Q: One phenylalanine on a target strand is surrounded by four binder side chains. What is the setting?

A: The target is a transposase IS200-like domain-containing protein, possibly just one domain of it, and the partner is a 65-residue minibinder. Every structure and binding effect here comes from computation, not experiment.

Q: These are the sequences.

Target: MSNINFGRGYVYSIQYHIVWCVKYRRKVLIDDIEKTLKELLIEISNQNNIKIIEMETDLDHIHILLECSPQHFIPNILKIFKGISARKLFLKHPEIKNKLWNGHLWNPSYFVTTVSEDTEEQIKRYIQTQKER

Starting binder: EPRRLFVHVEIGTDDGDELFVIRVVAVNTKEGREKLLRRLKKAARRAGDEDLFRFALRTIRRLLR

Folding the sequences together gives this model.
């Protein structure tokens, strides 16, 4: 369960639970839009040496449990995920602009907490059950 | 029963505006949880996104079960 990673002269295990919302809480994360978003976020994570452990959306928000390295900076991670995903999601699904005509997909704010080895499974289960409420 | 919980909780913005970070050592008691949640609610208001407090509340309840 615990992930231990090795760098150049160091060992680390760094996990974050991250949440952010669609602008105005518009419920656009459904069907193909949700699928495209999840695929995009996985692609972005791979390109930035971030591992998504668990991810789920529920209409107007997203929860991610991810693992990263000590060199990652949380605001940069959020900027990359939100910026690239919004641009590409609008391109592939222009119908989103019917509910978000200003061209802003995401609220600029986010919630993050560190996740310990003791709580990883609890957070995984919480994320997996987002749509069950 | 009462245990110290190291909680690093962050509410911030990613568009170049002010970043709010809350780091606490909390006692896992009703009073400790309430203090943490009040601080998170205040941070969510300062970030202009009070809905983040609802997610923080749910997450903290899971962590402290």
């Amino acid at each position: 369960m615990s992930n231990i990673n090795f760098g150049r002269g160091y060992v680390y295990s760094i996990q974050y639970h991250i949440v952010w919302c669609v602008k105005y809480r518009r419920k656009v994360l459904i069907d193909d839009i949700e699928k495209t978003l999840k695929e995009l976020l996985i692609e972005i994570s791979n390109q930035n040496n971030i591992k998504i452990i668990e991810m789920e959306t529920d209409l107007d928000h997203i929860h991610i449990l991810l693992e990263c390295s000590p060199q990652h900076f949380i605001p940069n991670i959020l900027k990359i995920f939100k910026g690239i995903s919004a641009r590409k999601l609008f391109l592939k699904h222009p119908e989103i602009k019917n509910k978000l005509w200003n061209g802003h997909l995401w609220n600029p704010s986010y919630f993050v907490t560190t996740v310990s080895e003791d709580t990883e499974e609890q957070i995984k289960r919480y994320i997996q059950t987002q749509k069950e409420r | 029963e009462p245990r110290r919980l190291f909680v690093h909780v962050e509410i911030g913005t990613d568009d170049g505006d002010e970043l709010f970070v809350i780091r606490v050592v909390a006692v896992n008691t009703k009073e400790g949880r309430e203090k943490l949640l009040r601080r998170l609610k205040k941070a969510a208001r300062r970030a202009g996104d009070e809905d983040l407090f609802r997610f923080a509340l749910r997450t903290i309840r899971r962590l402290l079960r």

How do they meet?

A: The binder's first strand pairs with the target's strand from Tyr110 to Thr114, while its second helix lies across the neighbouring surface. Binder Val9, Ile11, Ala56 and Thr59 surround that phenylalanine, target Phe111. Swaps are always in the binder, and each variant is compared with the reference, the best design so far.

Q: With Glu10→Met, Leu19→Ala and Ala56→Ser, does the binder hold on any differently?

A: Not really; predicted binding is about the same. In the first strand, Met10 gives up glutamate's hydrogen bond to target Tyr110 but touches Ile74, Pro75 and Val112. Binder position 19 stays out of contact, and Ser56 still meets target Phe111. The pose shifts, and gains along the strand may offset losses along the helix. The starting design remains the reference.

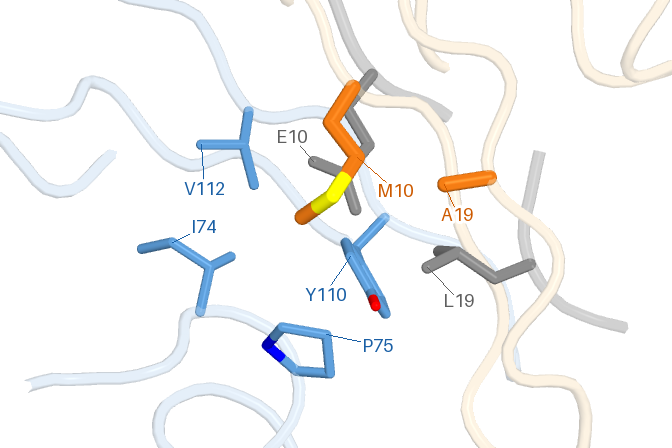
Glu10→Met and Leu19→Ala with target Ile74, Pro75, Tyr110 and Val112, with old side chains gray, new ones orange and target residues blue. Throughout, dashed lines are the polar contacts of just the one model drawn; some don't hold up in repeat predictions, and the text doesn't count them.

Q: Could Phe55→Ser boost affinity?

A: No, it is predicted to reduce binding. Phe55, in the second helix, rests against target Val19, Cys21 and His61. With serine, no reliable bound arrangement emerges, probably because a small polar group cannot cover that patch.

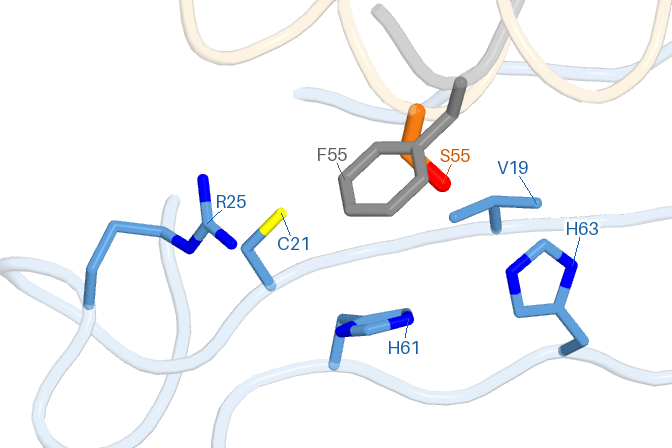
Phe55→Ser, laid onto the earlier pose, with target Val19, Cys21 and His61.

Q: Say whether Phe55→Asp raises binding.

A: It doesn't; predicted binding falls, and the pose is again uncertain. Aspartate removes the ring and would put a charge against the partly nonpolar patch at target Val19 and Cys21.

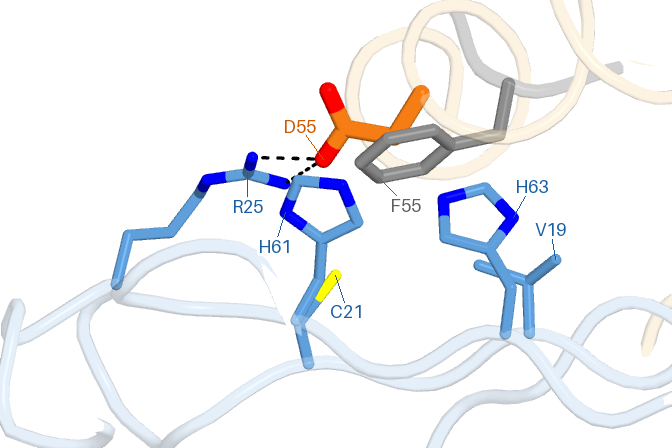
Phe55→Asp with target Val19, Cys21, Arg25 and His61.

Q: Would Phe6→Pro be expected to raise or lower binding?

A: Raise it, most likely. Phe6, in the loop before the first strand, has no lasting target contact, and proline only grazes target Thr113 and Thr114. Its ring may steady the backbone entering the strand. This variant becomes the reference.

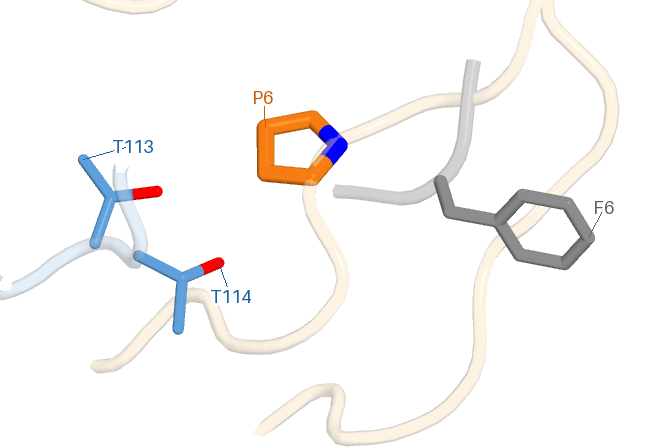
Phe6→Pro with target Thr113 and Thr114.

Q: Do Gly16→Ala, Ala47→Lys and Arg62→Lys together weaken the interaction?

A: Yes, the predicted interaction is far weaker. In the reference, loop residue Gly16 brushes target Pro75, first-helix Ala47 brushes Ser109, and second-helix Arg62 lies against Tyr126. The variant has no dependable pose, and no single swap can be blamed.

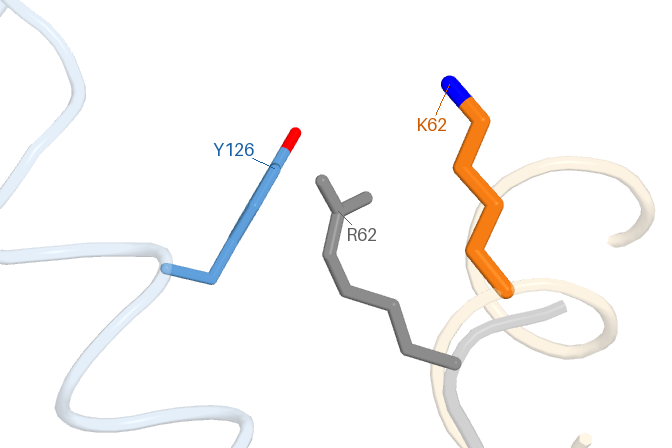
Arg62→Lys with target Tyr126.

Q: How would you characterise the impact of Ala47→Leu on the bound state?

A: The modelled bound state is greatly destabilised. Leucine, like alanine, only skims target Ser109. Elsewhere, binder Val7 loses a hydrogen bond to target Thr114, while new contacts form with target Ile74 and Phe73. These changes hardly explain so large a drop; the helix may have little room here.

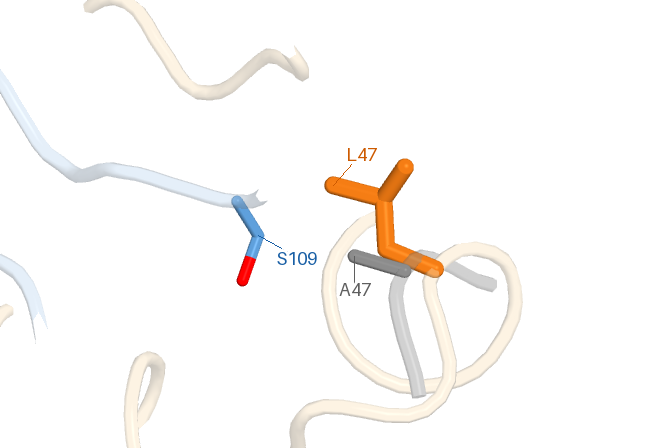
Ala47→Leu with target Ser109.

Q: With Val24→Lys, does the binder hold on any differently?

A: Yes, it is predicted to hold on better, and this becomes the reference. Neither side chain at this loop position keeps contact with the target, so the interface offers no explanation.

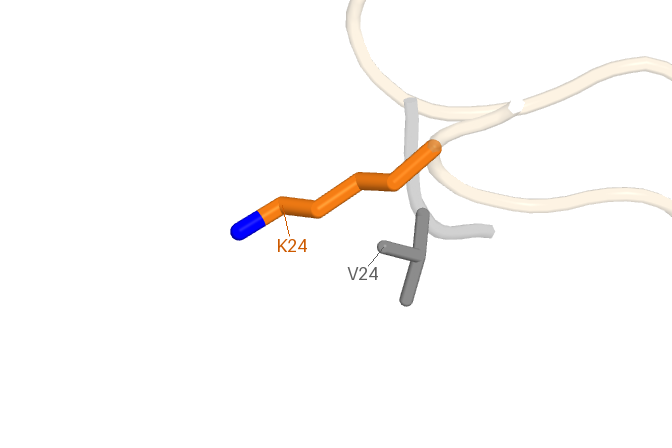
Val24→Lys, with no target residue near enough to show.

Q: Could Leu52→Ile boost affinity?

A: No, it is expected to reduce binding. Leu52, in the second helix, sits against target Ser109 and Tyr110, whereas isoleucine meets Tyr110 and Phe111. Further along, binder Arg58 leaves target Tyr126, and binder Thr59 loses a hydrogen bond to target His17. Branching close to the backbone may reseat the helix.

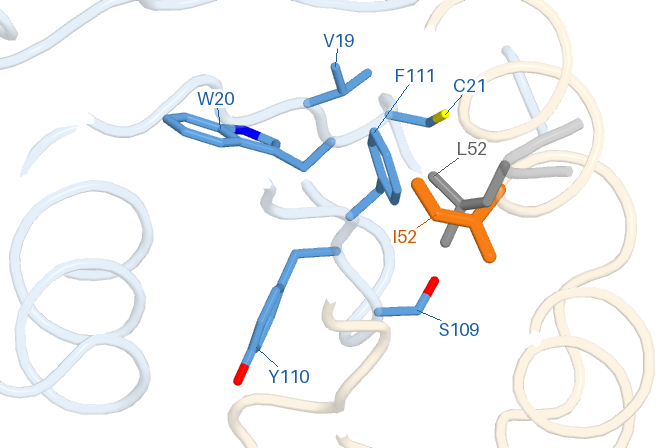
Leu52→Ile with target Ser109, Tyr110 and Phe111.

Q: Say whether Thr59→Val raises binding.

A: It doesn't; it lowers predicted binding. Thr59, on the same helix, touches target Phe111 and His17 and hydrogen-bonds to the latter. Valine keeps Phe111 and reaches Tyr126 but loses His17. The two side chains are similar in shape, which suggests the hydroxyl suits this spot.

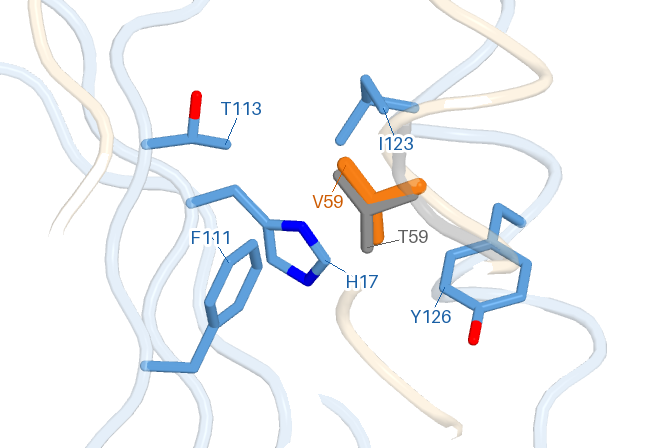
Thr59→Val with target His17, Phe111 and Tyr126.

Q: Would Arg4→Leu be expected to raise or lower binding?

A: Neither; predicted binding stays about level. Both side chains in this N-terminal loop lack steady target contact. Binder Asp14 loses touch with target Leu78, apparently at little cost. The swap is not kept.

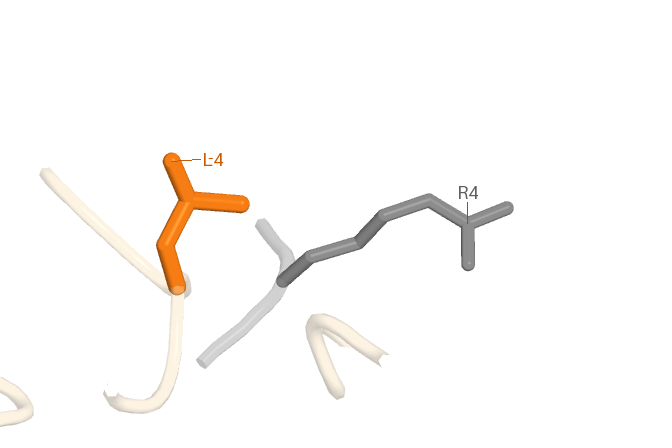
Arg4→Leu, with no target residue near enough to show.

Q: Does Phe55→Pro weaken the interaction?

A: Yes, the predicted interaction is much weaker, with no trustworthy pose. Proline removes the aromatic ring that meets target Val19 and His61. Lacking a backbone NH, it probably also disrupts the helix.

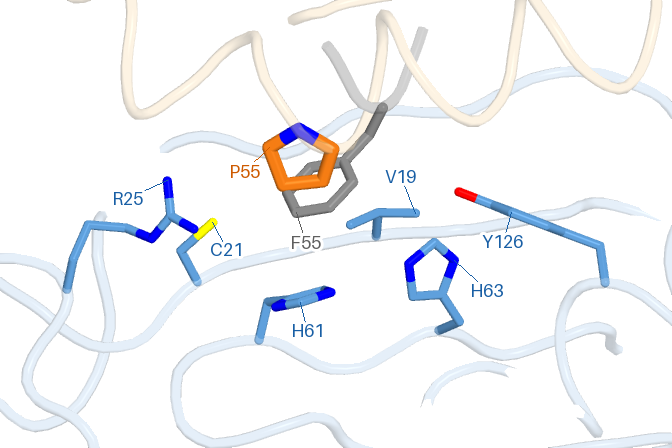
Phe55→Pro with target Val19, Cys21 and His61.

Q: What is the impact of Glu10→Arg on the bound state?

A: It is destabilised, by prediction. Arginine preserves the backbone pairing and contact with target Val112 but loses both the hydrogen bond and the packing with Tyr110. The earlier methionine also lost Tyr110, but it reached target Ile74 and Pro75; arginine finds no such possible compensation.

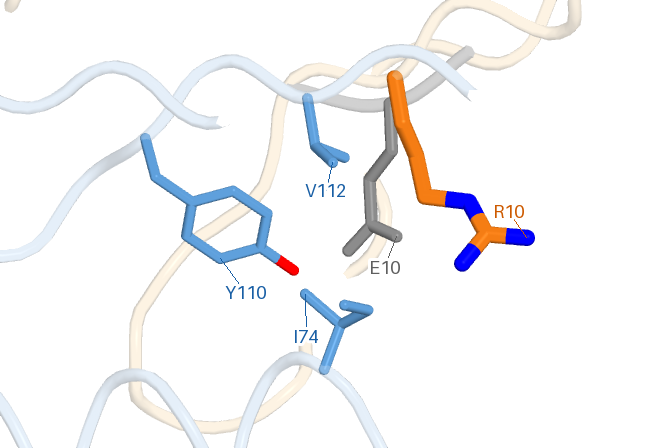
Glu10→Arg with target Ile74, Tyr110 and Val112.

Q: With Val9→Thr, Phe55→Gly and Leu63→Met, does the binder hold on any differently?

A: Yes, its predicted hold is far weaker, and its placement is uncertain. In the reference, strand residue Val9 lightly touches target Phe111, Phe55 covers Val19 and His61, and helix residue Leu63 meets Thr113, Thr119 and Ile123. Losing the ring is a plausible cause given the other Phe55 variants, but the three effects cannot be separated.

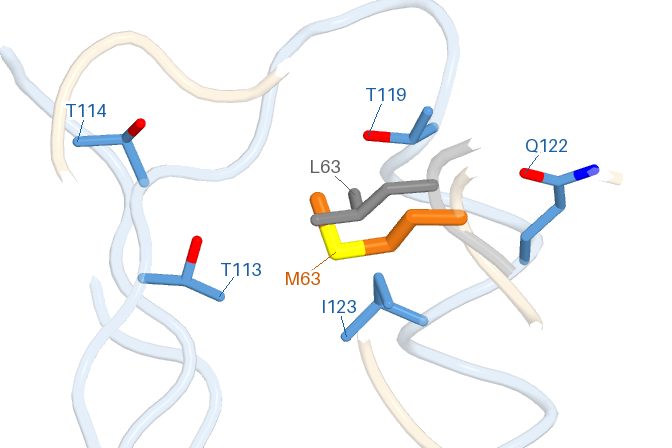
Leu63→Met with target Thr113, Thr119 and Ile123.

Q: Could Leu52→Tyr boost affinity?

A: No, the computed affinity drops. Tyrosine keeps target Ser109 and Tyr110, adds Cys21 and Asn107, and hydrogen-bonds to the backbone of Val19 and Phe111. However, binder Glu10 loses target Tyr110, and binder Arg58 comes close to the like-charged target Arg25. As with isoleucine, local gains seem to disturb the wider fit.

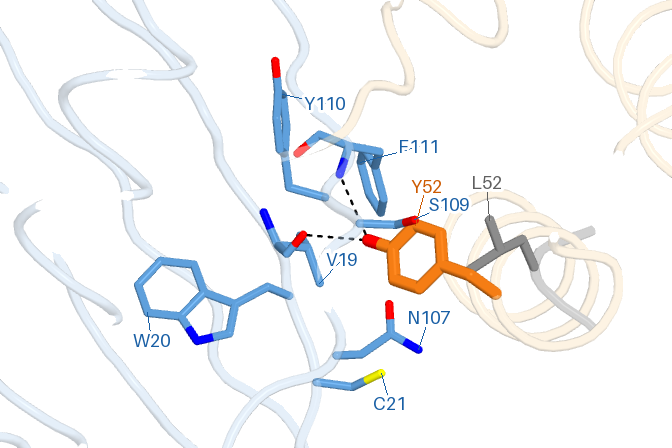
Leu52→Tyr, with the old binder laid onto the new pose, beside target Val19, Cys21, Asn107, Tyr110 and Phe111.

Q: Say whether His8→Asp, Gly12→Ala and Val25→Ile together raise binding.

A: They do in the prediction, and all three enter the reference. In the first strand, Asp8 keeps the backbone pairing with target Thr114 but drops histidine's hydrogen bond to Thr113. Ala12 retains the pairing with target Tyr110 and adds packing against it, plausibly through its new methyl group. Loop position 25 stays out of contact. Binder Thr59 loses its hydrogen bond to target His17, so that bond is not essential. No one swap can claim the gain.

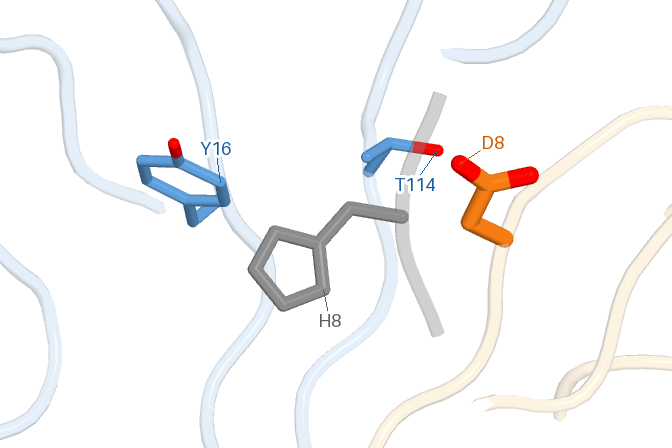
His8→Asp with target Tyr16 and Thr114.

Q: On this reference, would Arg4→Leu be expected to raise or lower binding?

A: Raise it, most likely, and this time it is kept. Position 4 still makes no steady contact, though binder Asp8 now nestles against target Thr114. The same swap was neutral earlier, so its effect may be indirect and depend on the surrounding sequence.

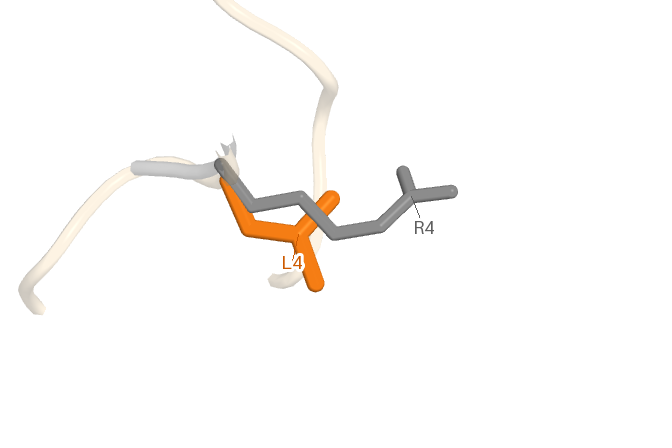
Arg4→Leu on the updated reference, with no target residue near enough to show.

Q: Does Asp14→Gln weaken the interaction?

A: Yes, it greatly weakens the predicted interaction. Asp14, in the loop after the first strand, forms a salt bridge with target Lys82. Glutamine still touches Lys82 and pairs with the backbone of target Pro108, but it has no charge to make the bridge. Binder Glu10 also loses target Tyr110. The charge pair probably anchors this end of the strand.

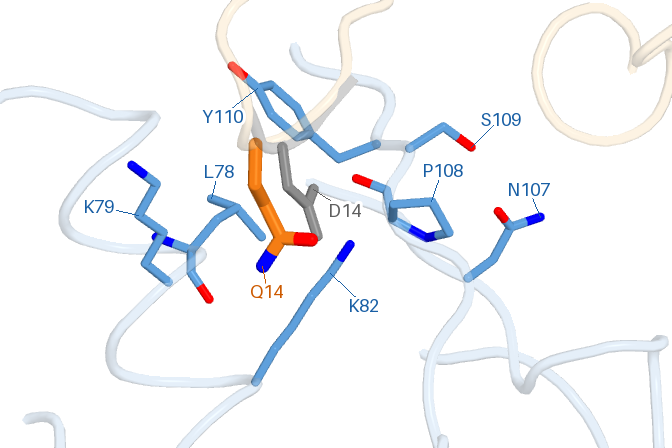
Asp14→Gln with target Lys82, Pro108 and Tyr110.

Q: Which design is best overall?

A: The one carrying Arg4→Leu, Phe6→Pro, His8→Asp, Gly12→Ala, Val24→Lys and Val25→Ile. It is predicted to bind far better than the start, with a confidently modelled interface.

Final binder: EPRLLPVDVEIATDDGDELFVIRKIAVNTKEGREKLLRRLKKAARRAGDEDLFRFALRTIRRLLR

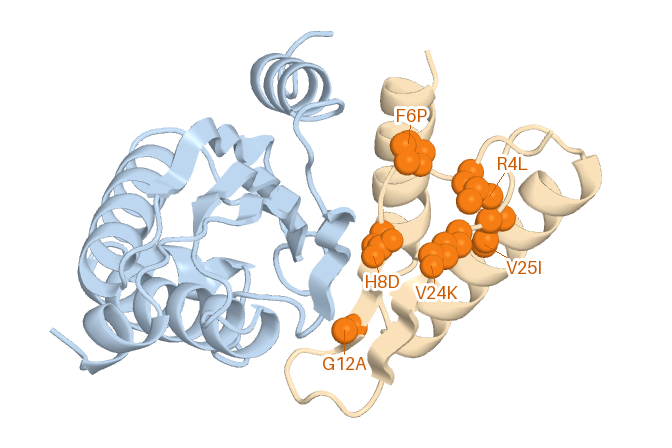
The final complex, with the target pale blue, the binder pale orange and side chains changed from the start as orange spheres.

Q: What does this target want from a binder?

A: The predictions favor a strand whose backbone pairs with target Tyr110, Val112 and Thr114 through binder positions 12, 10 and 8. Along it, they favor nonpolar Val9 and Ile11 against target Phe111 and Glu10 bonding to Tyr110, followed by a negative charge at 14 facing Lys82.

On the helix, they favor leucine at 52, an aromatic ring at 55 over target Val19, Cys21 and His61, and a small polar threonine at 59 beside His17. Binder Arg58 and Arg62 against target Tyr126, and Leu63 against Ile123, complete the modelled interface. Proline at 6 and lysine at 24 are favored despite little or no contact.

The predictions disfavor neutralising Asp14, putting arginine at 10, enlarging Ala47, placing isoleucine or tyrosine at 52 or valine at 59, and replacing Phe55 with a small, charged or helix-breaking residue.